# A minibinder against a GNAT family N-acetyltransferase

The target was a GNAT family N-acetyltransferase from Pseudomonadota. The binding site lay largely on its helices, which a 73-residue minibinder approached with its strands and N-terminal loop.

Target sequence: MPPVSVRSYHQDDHDALVALYALAFPDDSPWNAPRRMITDKIAAQPDGLLVGLDDDGTLIASVKAGYDGHRGWINSLAVHPHHRGKGHGKVMMDHALALLNNMGAVKVNLQIRGGNTSLKKYYESLGFEEEPRISMGILTEKGRATIKE

Starting binder: DDNDTDPDADRVRRDYEFSYDKDGKLRVGSRRTSFYKRDKNGKLQLIRVIDRQFSDDGGRLVEVSDKTYPFQN

The predicted pose of the binder on its target:
């Protein structure tokens, strides 16, 4: 049986999701502040923000799924610390993958910070494979402005 | 098509219901696409809803409902 009920984000989930993100991603970059993570995803592709609820209706997990017309992407998989180790992450990922498949994505990618061997092994256990690619990034003017704040 | 679009819409929302197919694989069982248009006062009004149902055998499209609503500008 699935350990969590998964659905799209609703506006009433906002405060709970901010709290979850603060717990799950305490050291993220300035442009990854919890409120910005939510508002930016909703502005760009709201149907790809999934939340996971326990039996009491408490928000305990979330994942961001995105389709750019070429690849599906998974970002910001979060499980509340008190609910980890119970298979919730896999349920969230299965739903995100099913969603992206329905959107027409033929392949789904994600990125892992270099050196995070345990997270790499986790995603391999879900069926992901490492791809030999060089990842290149550049800050936009908006991103540079956000860092100065 | 696969992702329902409407050139008259200013905002699109998609809601998904998930279920298991006959082989036990998780998949989208239904999708509701809601289209909104912004009136002269900046308020979004619902103008169209497309509901799609997908079979539990291969995920083929089984049913489509496509409803439109009056826009009051």
């Amino acid at each position: 049986m699935p350990p969590v009920s998964v659905r799209s984000y609703h506006q009433d989930d906002h405060d709970a999701l901010v709290a979850l993100y603060a717990l799950a991603f305490p050291d993220d970059s300035p442009w990854n502040a919890p409120r910005r993570m939510i508002t930016d995803k909703i502005a760009a592709q709201p149907d790809g923000l999934l939340v996971g609820l326990d039996d009491d209706g408490t928000l305990i997990a979330s994942v961001k799924a995105g389709y750019d017309g070429h690849r599906g992407w998974i970002n910001s998989l979060a499980v509340h610390p008190h609910h980890r180790g119970k298979g919730h992450g896999k349920v969230m990922m299965d739903h995100a993958l099913a969603l992206l498949n329905n959107m027409g994505a033929v392949k789904v990618n994600l990125q892992i910070r270099g050196g995070n061997t345990s997270l790499k092994k986790y995603y391999e256990s879900l069926g992901f494979e490492e791809e030999p690619r060089i990842s290149m990034g550049i800050l936009t003017e908006k991103g540079r402005a956000t860092i100065k704040e | 098509d696969d992702n329902d679009t409407d050139p008259d819409a200013d905002r699109v929302r998609r809601d998904y219901e998930f279920s298991y197919d006959k082989d036990g694989k998780l998949r989208v069982g239904s999708r509701r696409t809601s289209f909104y248009k912004r009136d002269k006062n900046g308020k979004l009004q619902l103008i169209r809803v497309i509901d799609r149902q997908f079979s539990d055998d291969g995920g083929r499209l089984v049913e489509v409902s496509d409803k439109t609503y009056p826009f009051q500008n």

Every structure and outcome here was computed, and none was confirmed by experiment.

At the start, the binder's Phe18, Leu26 and Val28 lay along the target helix running from Asp94 to Met103. Its Arg14 and Tyr16 engaged target Asp47, while its Arg31 and Asn3 hydrogen-bonded to target Asn102 and Met103, respectively. Each mutant carried several swaps in the binder and was compared with the working design, the best up to that point.

## The strands along the helix

The first mutant had tyrosine in place of Phe18, valine in place of Leu26 and isoleucine in place of Arg31. Predicted binding was essentially unchanged. Tyr18 kept target His95 and Leu99 but left Ala98, and Val26 still met target Asp94 and His95. The hydrogen bonds from binder positions 31 and 16 disappeared, suggesting that neither was essential here.

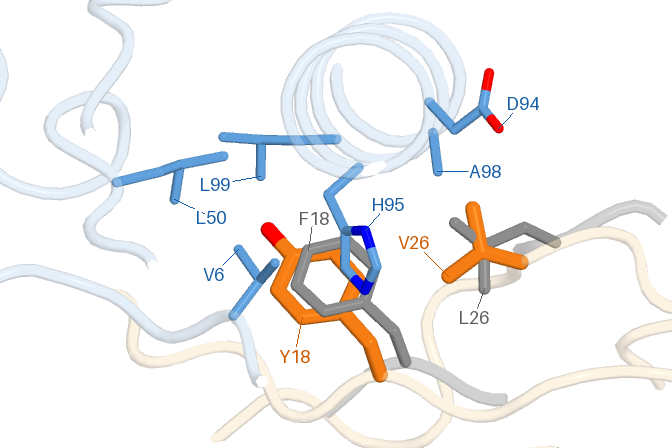
Tyrosine in place of Phe18 and valine in place of Leu26 near target His95 and Leu99, with old side chains gray, new ones orange and target residues blue. Here and below, any dashes link polar atoms that lie close in one sampled model; only those that persist from model to model count as bonds in the text.

Histidine in place of Asn3, valine in place of Arg31 and tryptophan in place of Phe54 were together predicted to be neutral. His3 touched target Met103 without the old hydrogen bond, and neither Val31 nor Trp54 held the target. Binder Tyr16 exchanged its bond to target Asp47 for backbone bonds with Ser8, perhaps compensating. The starting binder remained the working design.

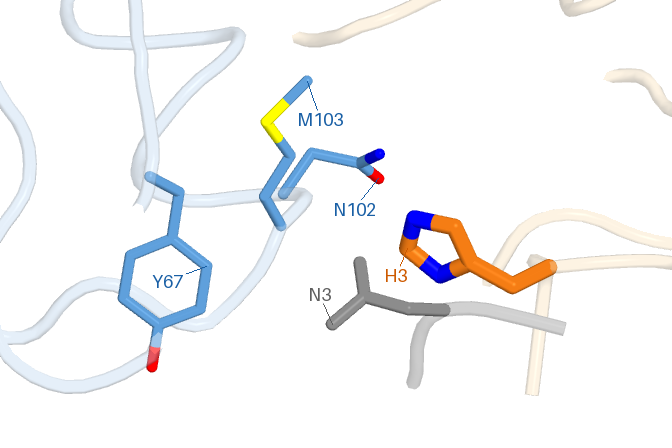
Histidine in place of Asn3, beside target Tyr67, Asn102 and Met103.

Glutamine in place of both Phe18 and Phe54 brought a predicted loss. No reliable complex emerged, so new contacts could not be read. Phe18 had covered target His95, Ala98 and Leu99, a largely nonpolar surface that a polar amide would probably suit poorly, whereas Phe54 had only grazed target Asn102.

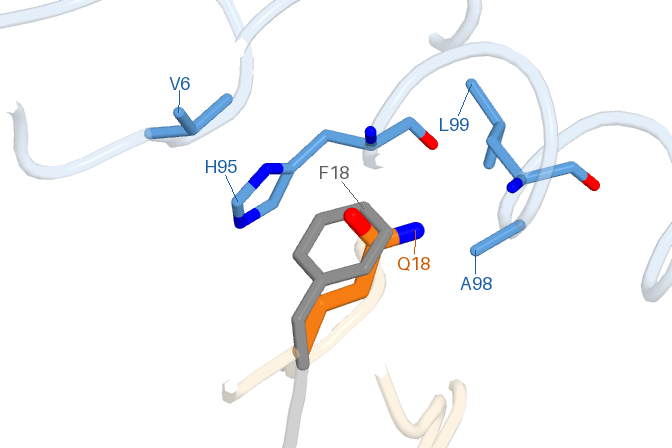
Glutamine in place of Phe18, laid onto the earlier pose near target His95, Ala98 and Leu99.

With isoleucine in place of Val12, tyrosine in place of Leu26 and isoleucine in place of Val28, the mutant scored below the working design. Its placement was again uncertain. All three side chains had grown, and crowding was possible where binder positions 26 and 28 had met target Asp94, His95 and Asn102.

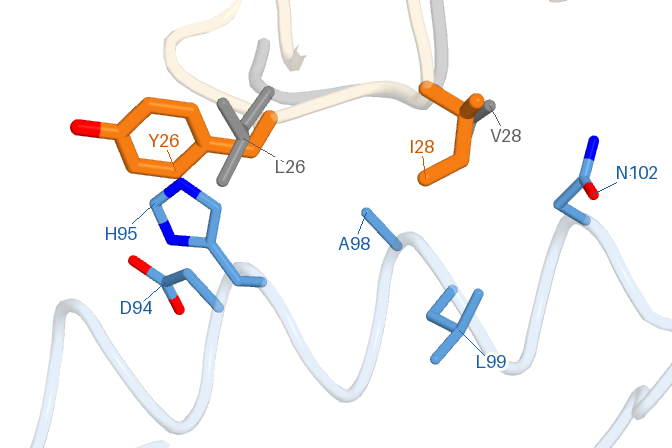
Tyrosine in place of Leu26 and isoleucine in place of Val28, with target Asp94, His95 and Asn102.

## Position 16 and the N-terminal loop

Phenylalanine in place of Tyr16, with asparagine in place of Leu61, improved predicted binding, and this became the working design. Without the hydroxyl, the ring gave up its bond to target Asp47 and lay against Leu99, Asn102 and Met103. That partly greasy surface plausibly suited it. Binder position 61 made no lasting contact before or after, though an indirect contribution could not be excluded.

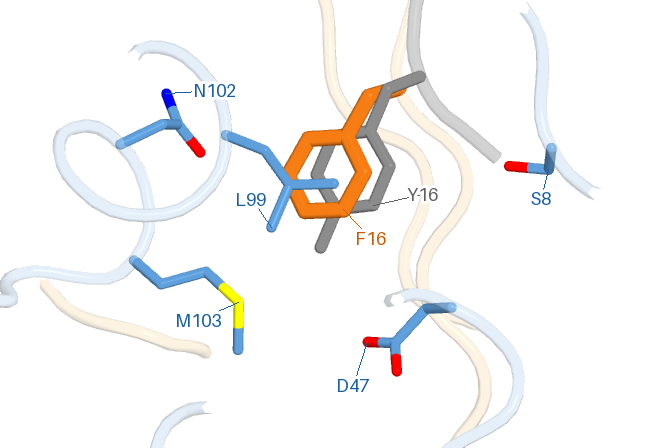
Phenylalanine in place of Tyr16, among target Asp47, Leu99, Asn102 and Met103.

Serine in place of Asp1, leucine in place of Asn3 and proline in place of Leu26 produced a large predicted gain, and all were carried forward. Ser1 now rested on target Tyr67, and Leu3 offered a hydrophobic partner to target Met103. Between them, binder Asp2 formed a backbone-to-backbone hydrogen bond with target Met103 and touched Gly104. Pro26 retained leucine's partners, target Asp94 and His95, while binder Arg14 lost its salt bridge to target Asp47. The newly seated N-terminus was an attractive explanation, but proline's share could not be separated.

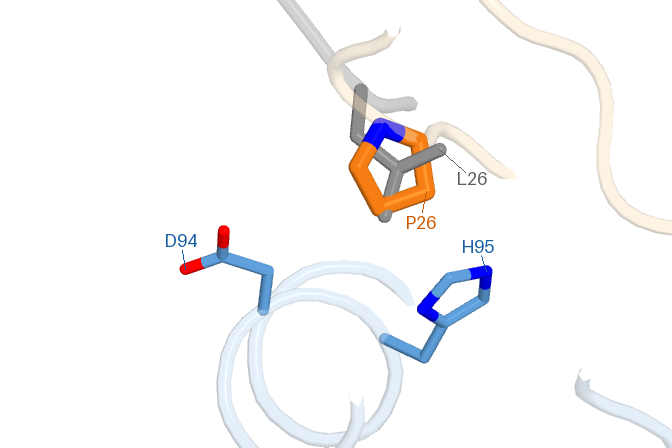
Proline in place of Leu26, against target Asp94 and His95.

Aspartate in place of both Ser1 and Leu3, with arginine in place of Gln53, sent computed binding sharply down. Asp1 left target Tyr67, Asp3 hardly reached target Met103, and binder Asp2 lost its hold. Position 53 stayed clear of the interface. A run of carboxylates probably favored water over this nonpolar patch.

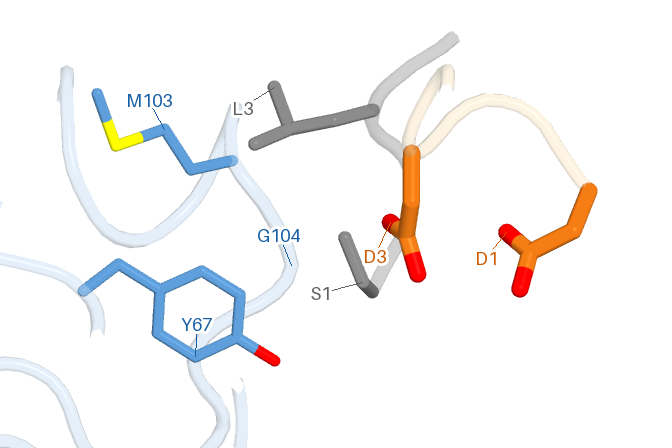
Aspartate in place of Ser1 and Leu3, near target Tyr67, Met103 and Gly104.

The next mutant put phenylalanine in place of Leu3, tryptophan in place of Phe16 and methionine in place of Phe18. It scored far below the working design. Phe3 reached target Tyr67 as well as Met103, and Trp16 added a hydrogen bond to target Asn102. However, Met18 lacked the contact with target Leu50 that Phe18 had by then acquired, and binder Ser1 and Asp2 came away. The bulkier rings may have displaced the loop.

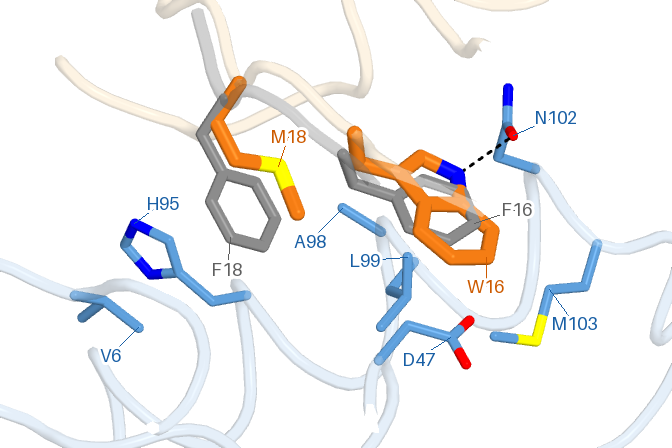
Tryptophan in place of Phe16 and methionine in place of Phe18, with target Asp47, His95, Leu99 and Met103.

## The first strand and the loop before it

Leucine in place of Asp2, tyrosine in place of Arg14 and asparagine in place of Tyr20 reduced predicted binding. Tyr14 still lay against target Asp47, but Leu2 lost target Met103 and Gly104, and binder Ser1 also detached. Tyr20 had both touched and hydrogen-bonded to target His95; the shorter asparagine did neither. Either region could have accounted for the loss.

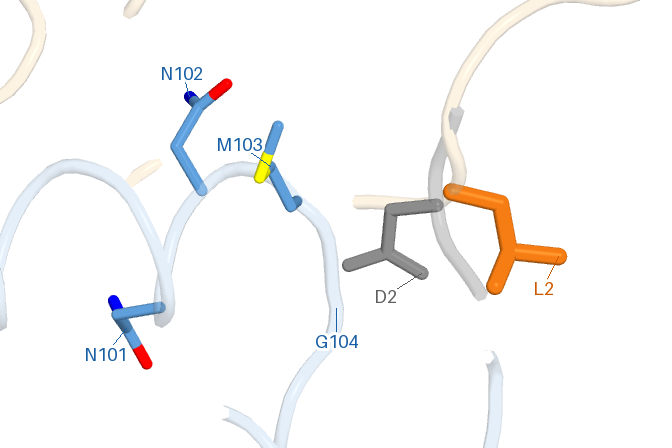
Leucine in place of Asp2, beside target Met103 and Gly104.

Serine in place of Leu3, tyrosine in place of Arg14 and asparagine in place of Phe18 were predicted to be strongly deleterious. The binder shifted, with Ser3 bonding to target Asp47 and the Tyr14 backbone to target Ser8. Asn18 only brushed target His95, abandoning Leu50 and Leu99, and the original N-terminal contacts vanished. New hydrogen bonds apparently could not replace the hydrophobic packing.

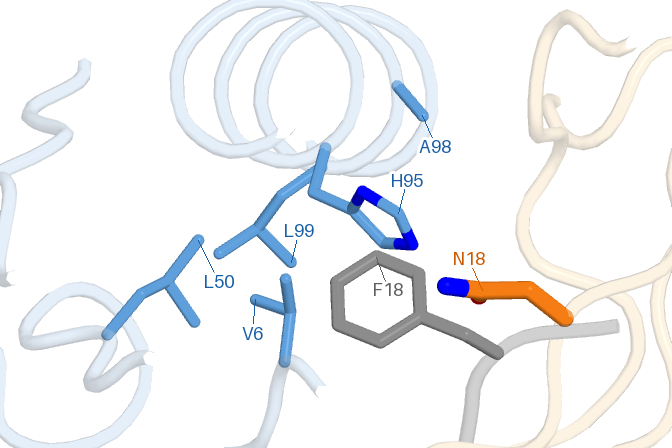
Asparagine in place of Phe18, near target Leu50, His95 and Leu99.

Leucine in place of both Asp2 and Arg14, with methionine in place of Phe18, gave a large predicted loss. The binder could not be placed with confidence. The swaps altered its contact points at target Met103, Asp47 and Leu99 simultaneously, leaving the cause unresolved.

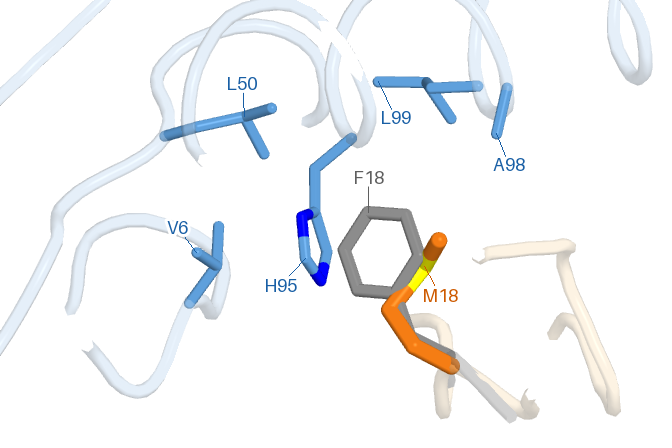
Methionine in place of Phe18, with target Val6, Leu50, His95 and Leu99.

## Between Ser8, Asp47 and the helix

Computed binding went up with histidine in place of Phe16, phenylalanine in place of Arg27 and serine in place of Asp56, and the mutant became the working design. His16 kept target Asp47 and Leu99, relinquished Met103 and hydrogen-bonded to Ser8. A compact ring with polar nitrogens seemed well matched to this boundary between polar and greasy surface. Position 27 only skimmed target Ala98 in either form and position 56 had no stable partner, so the contacts said little about their roles.

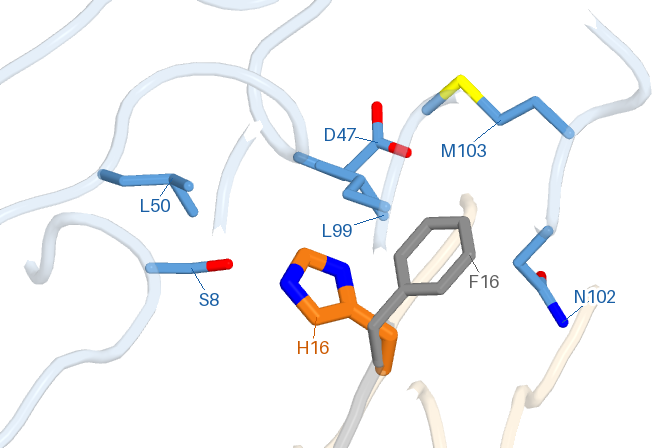
Histidine in place of Phe16, among target Ser8, Asp47 and Leu99.

Tyrosine in place of His16, leucine in place of Pro26 and alanine in place of Ser56 greatly reduced predicted binding. Tyr16 bonded to target Asp47 instead of Ser8, and Ala56 stayed off the target. Leu26 and binder Phe18 picked up target Ala98, but Phe18 lost target Leu50 and binder Tyr20 lost target His95. Restoring the two starting residues may have changed how the strands sat on the helix.

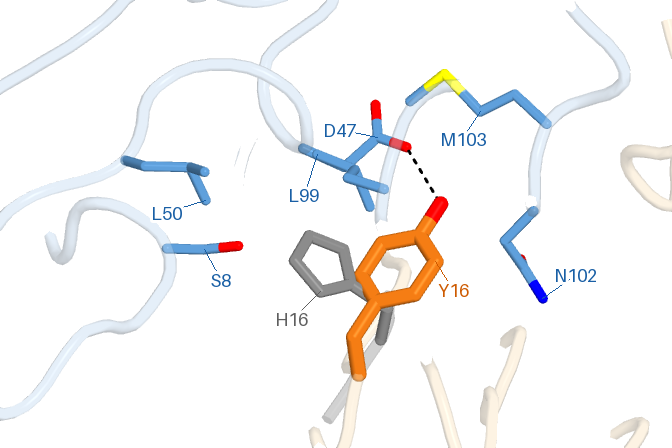
Tyrosine in place of His16, near target Ser8, Asp47 and Leu99.

A mutant with threonine in place of Asp2, glycine in place of Arg14 and arginine in place of Pro26 scored far below the working design. It yielded no trustworthy binding geometry. Glycine removed the side chain that had met target Asp47 and could have loosened the strand, while arginine may have been too long for proline's seat by target Asp94 and His95.

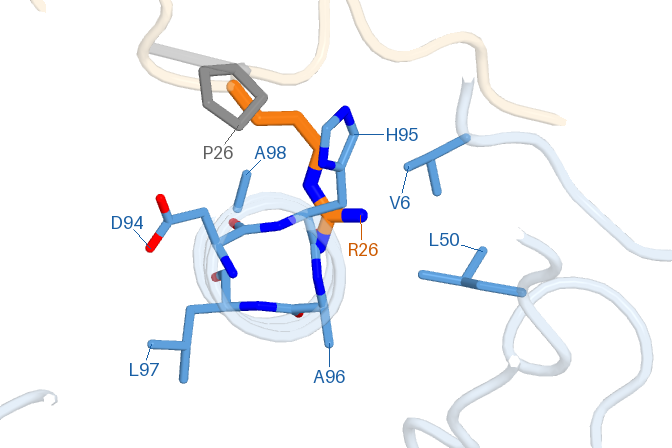
Arginine in place of Pro26, laid onto the earlier pose beside target Asp94 and His95.

## The end of the helix at Asn102

Tyrosine in place of Leu3, asparagine in place of Arg14 and leucine in place of Arg31 were predicted to be deleterious. Asn14 still touched target Asp47, but Tyr3 left target Met103, and binder Ser1 and Asp2 lost their contacts too. Arg31 had bonded to both the backbone and side chain of target Asn102, which leucine's hydrocarbon could not do.

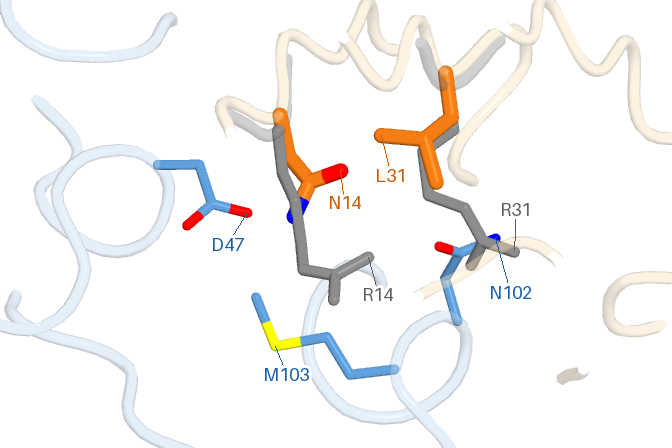
Leucine in place of Arg31 and asparagine in place of Arg14, with target Asp47 and Asn102.

Asparagine in place of His16, isoleucine in place of Arg31 and leucine in place of Phe54 drove computed binding steeply down. Asn16 bonded to target Asp47 rather than Ser8. Ile31 and Leu54 made only glancing contact with target Asn102, and although binder Arg14 found a bond to that residue, Ser1 and Asp2 detached. Since Ile31 had appeared in a neutral mutant earlier, its effect may have depended on the surrounding design.

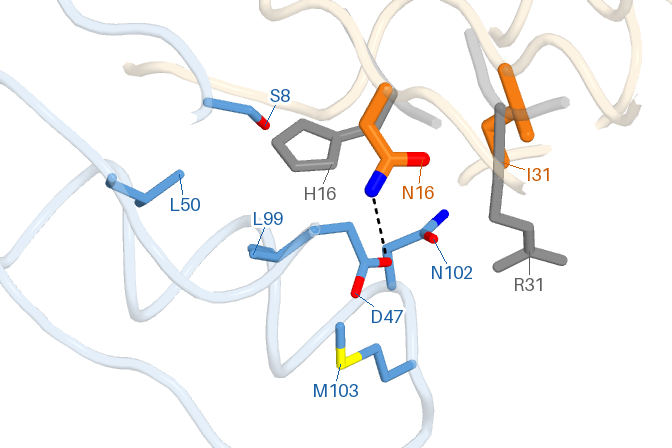
Asparagine in place of His16 and isoleucine in place of Arg31, with target Ser8, Asp47 and Asn102.

## What the target favored

The best design overall was the mutant that introduced His16, Phe27 and Ser56, retaining Ser1, Leu3, Pro26 and Asn61 from before. It scored far above the start, with a confidently predicted interface.

Final binder: SDLDTDPDADRVRRDHEFSYDKDGKPFVGSRRTSFYKRDKNGKLQLIRVIDRQFSSDGGRNVEVSDKTYPFQN

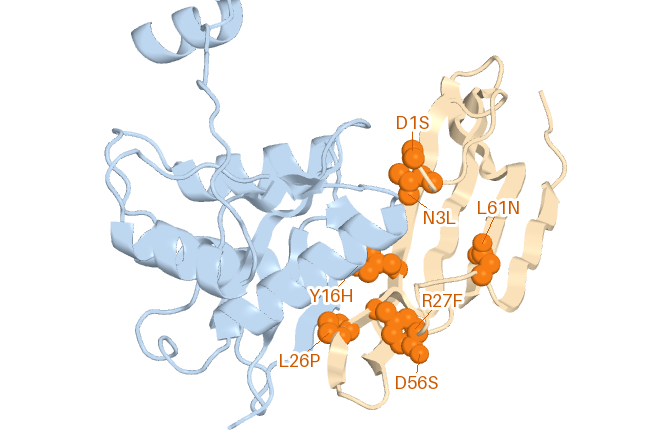
The final complex, with the target pale blue, the binder pale orange and side chains that differ from the start as orange spheres.

The predictions favored a binder N-terminus seated at the end of the helix: a small Ser1 against target Tyr67, the Asp2 backbone bonded to target Met103, and an aliphatic Leu3 beside it. Every mutant that visibly lost this arrangement scored lower.

On the strands, they favored aromatic Phe18 against target Val6, Leu50, His95 and Leu99, and a compact, polar ring at position 16 reaching target Ser8. The binder's Tyr20 and small Pro26 covered target His95, its Arg14 met target Asp47, and its Val28, Phe54 and hydrogen-bonding Arg31 surrounded target Asn102.

Because swaps came in groups, the cautions remained inferences. The predictions argued against added negative charge at the N-terminus, large aromatics at position 3, amides or methionine at 18, long side chains at 26 and replacing Arg14. They gave no reason to trade hydrophobic packing or the Ser8 bond for a hydrogen bond to target Asp47.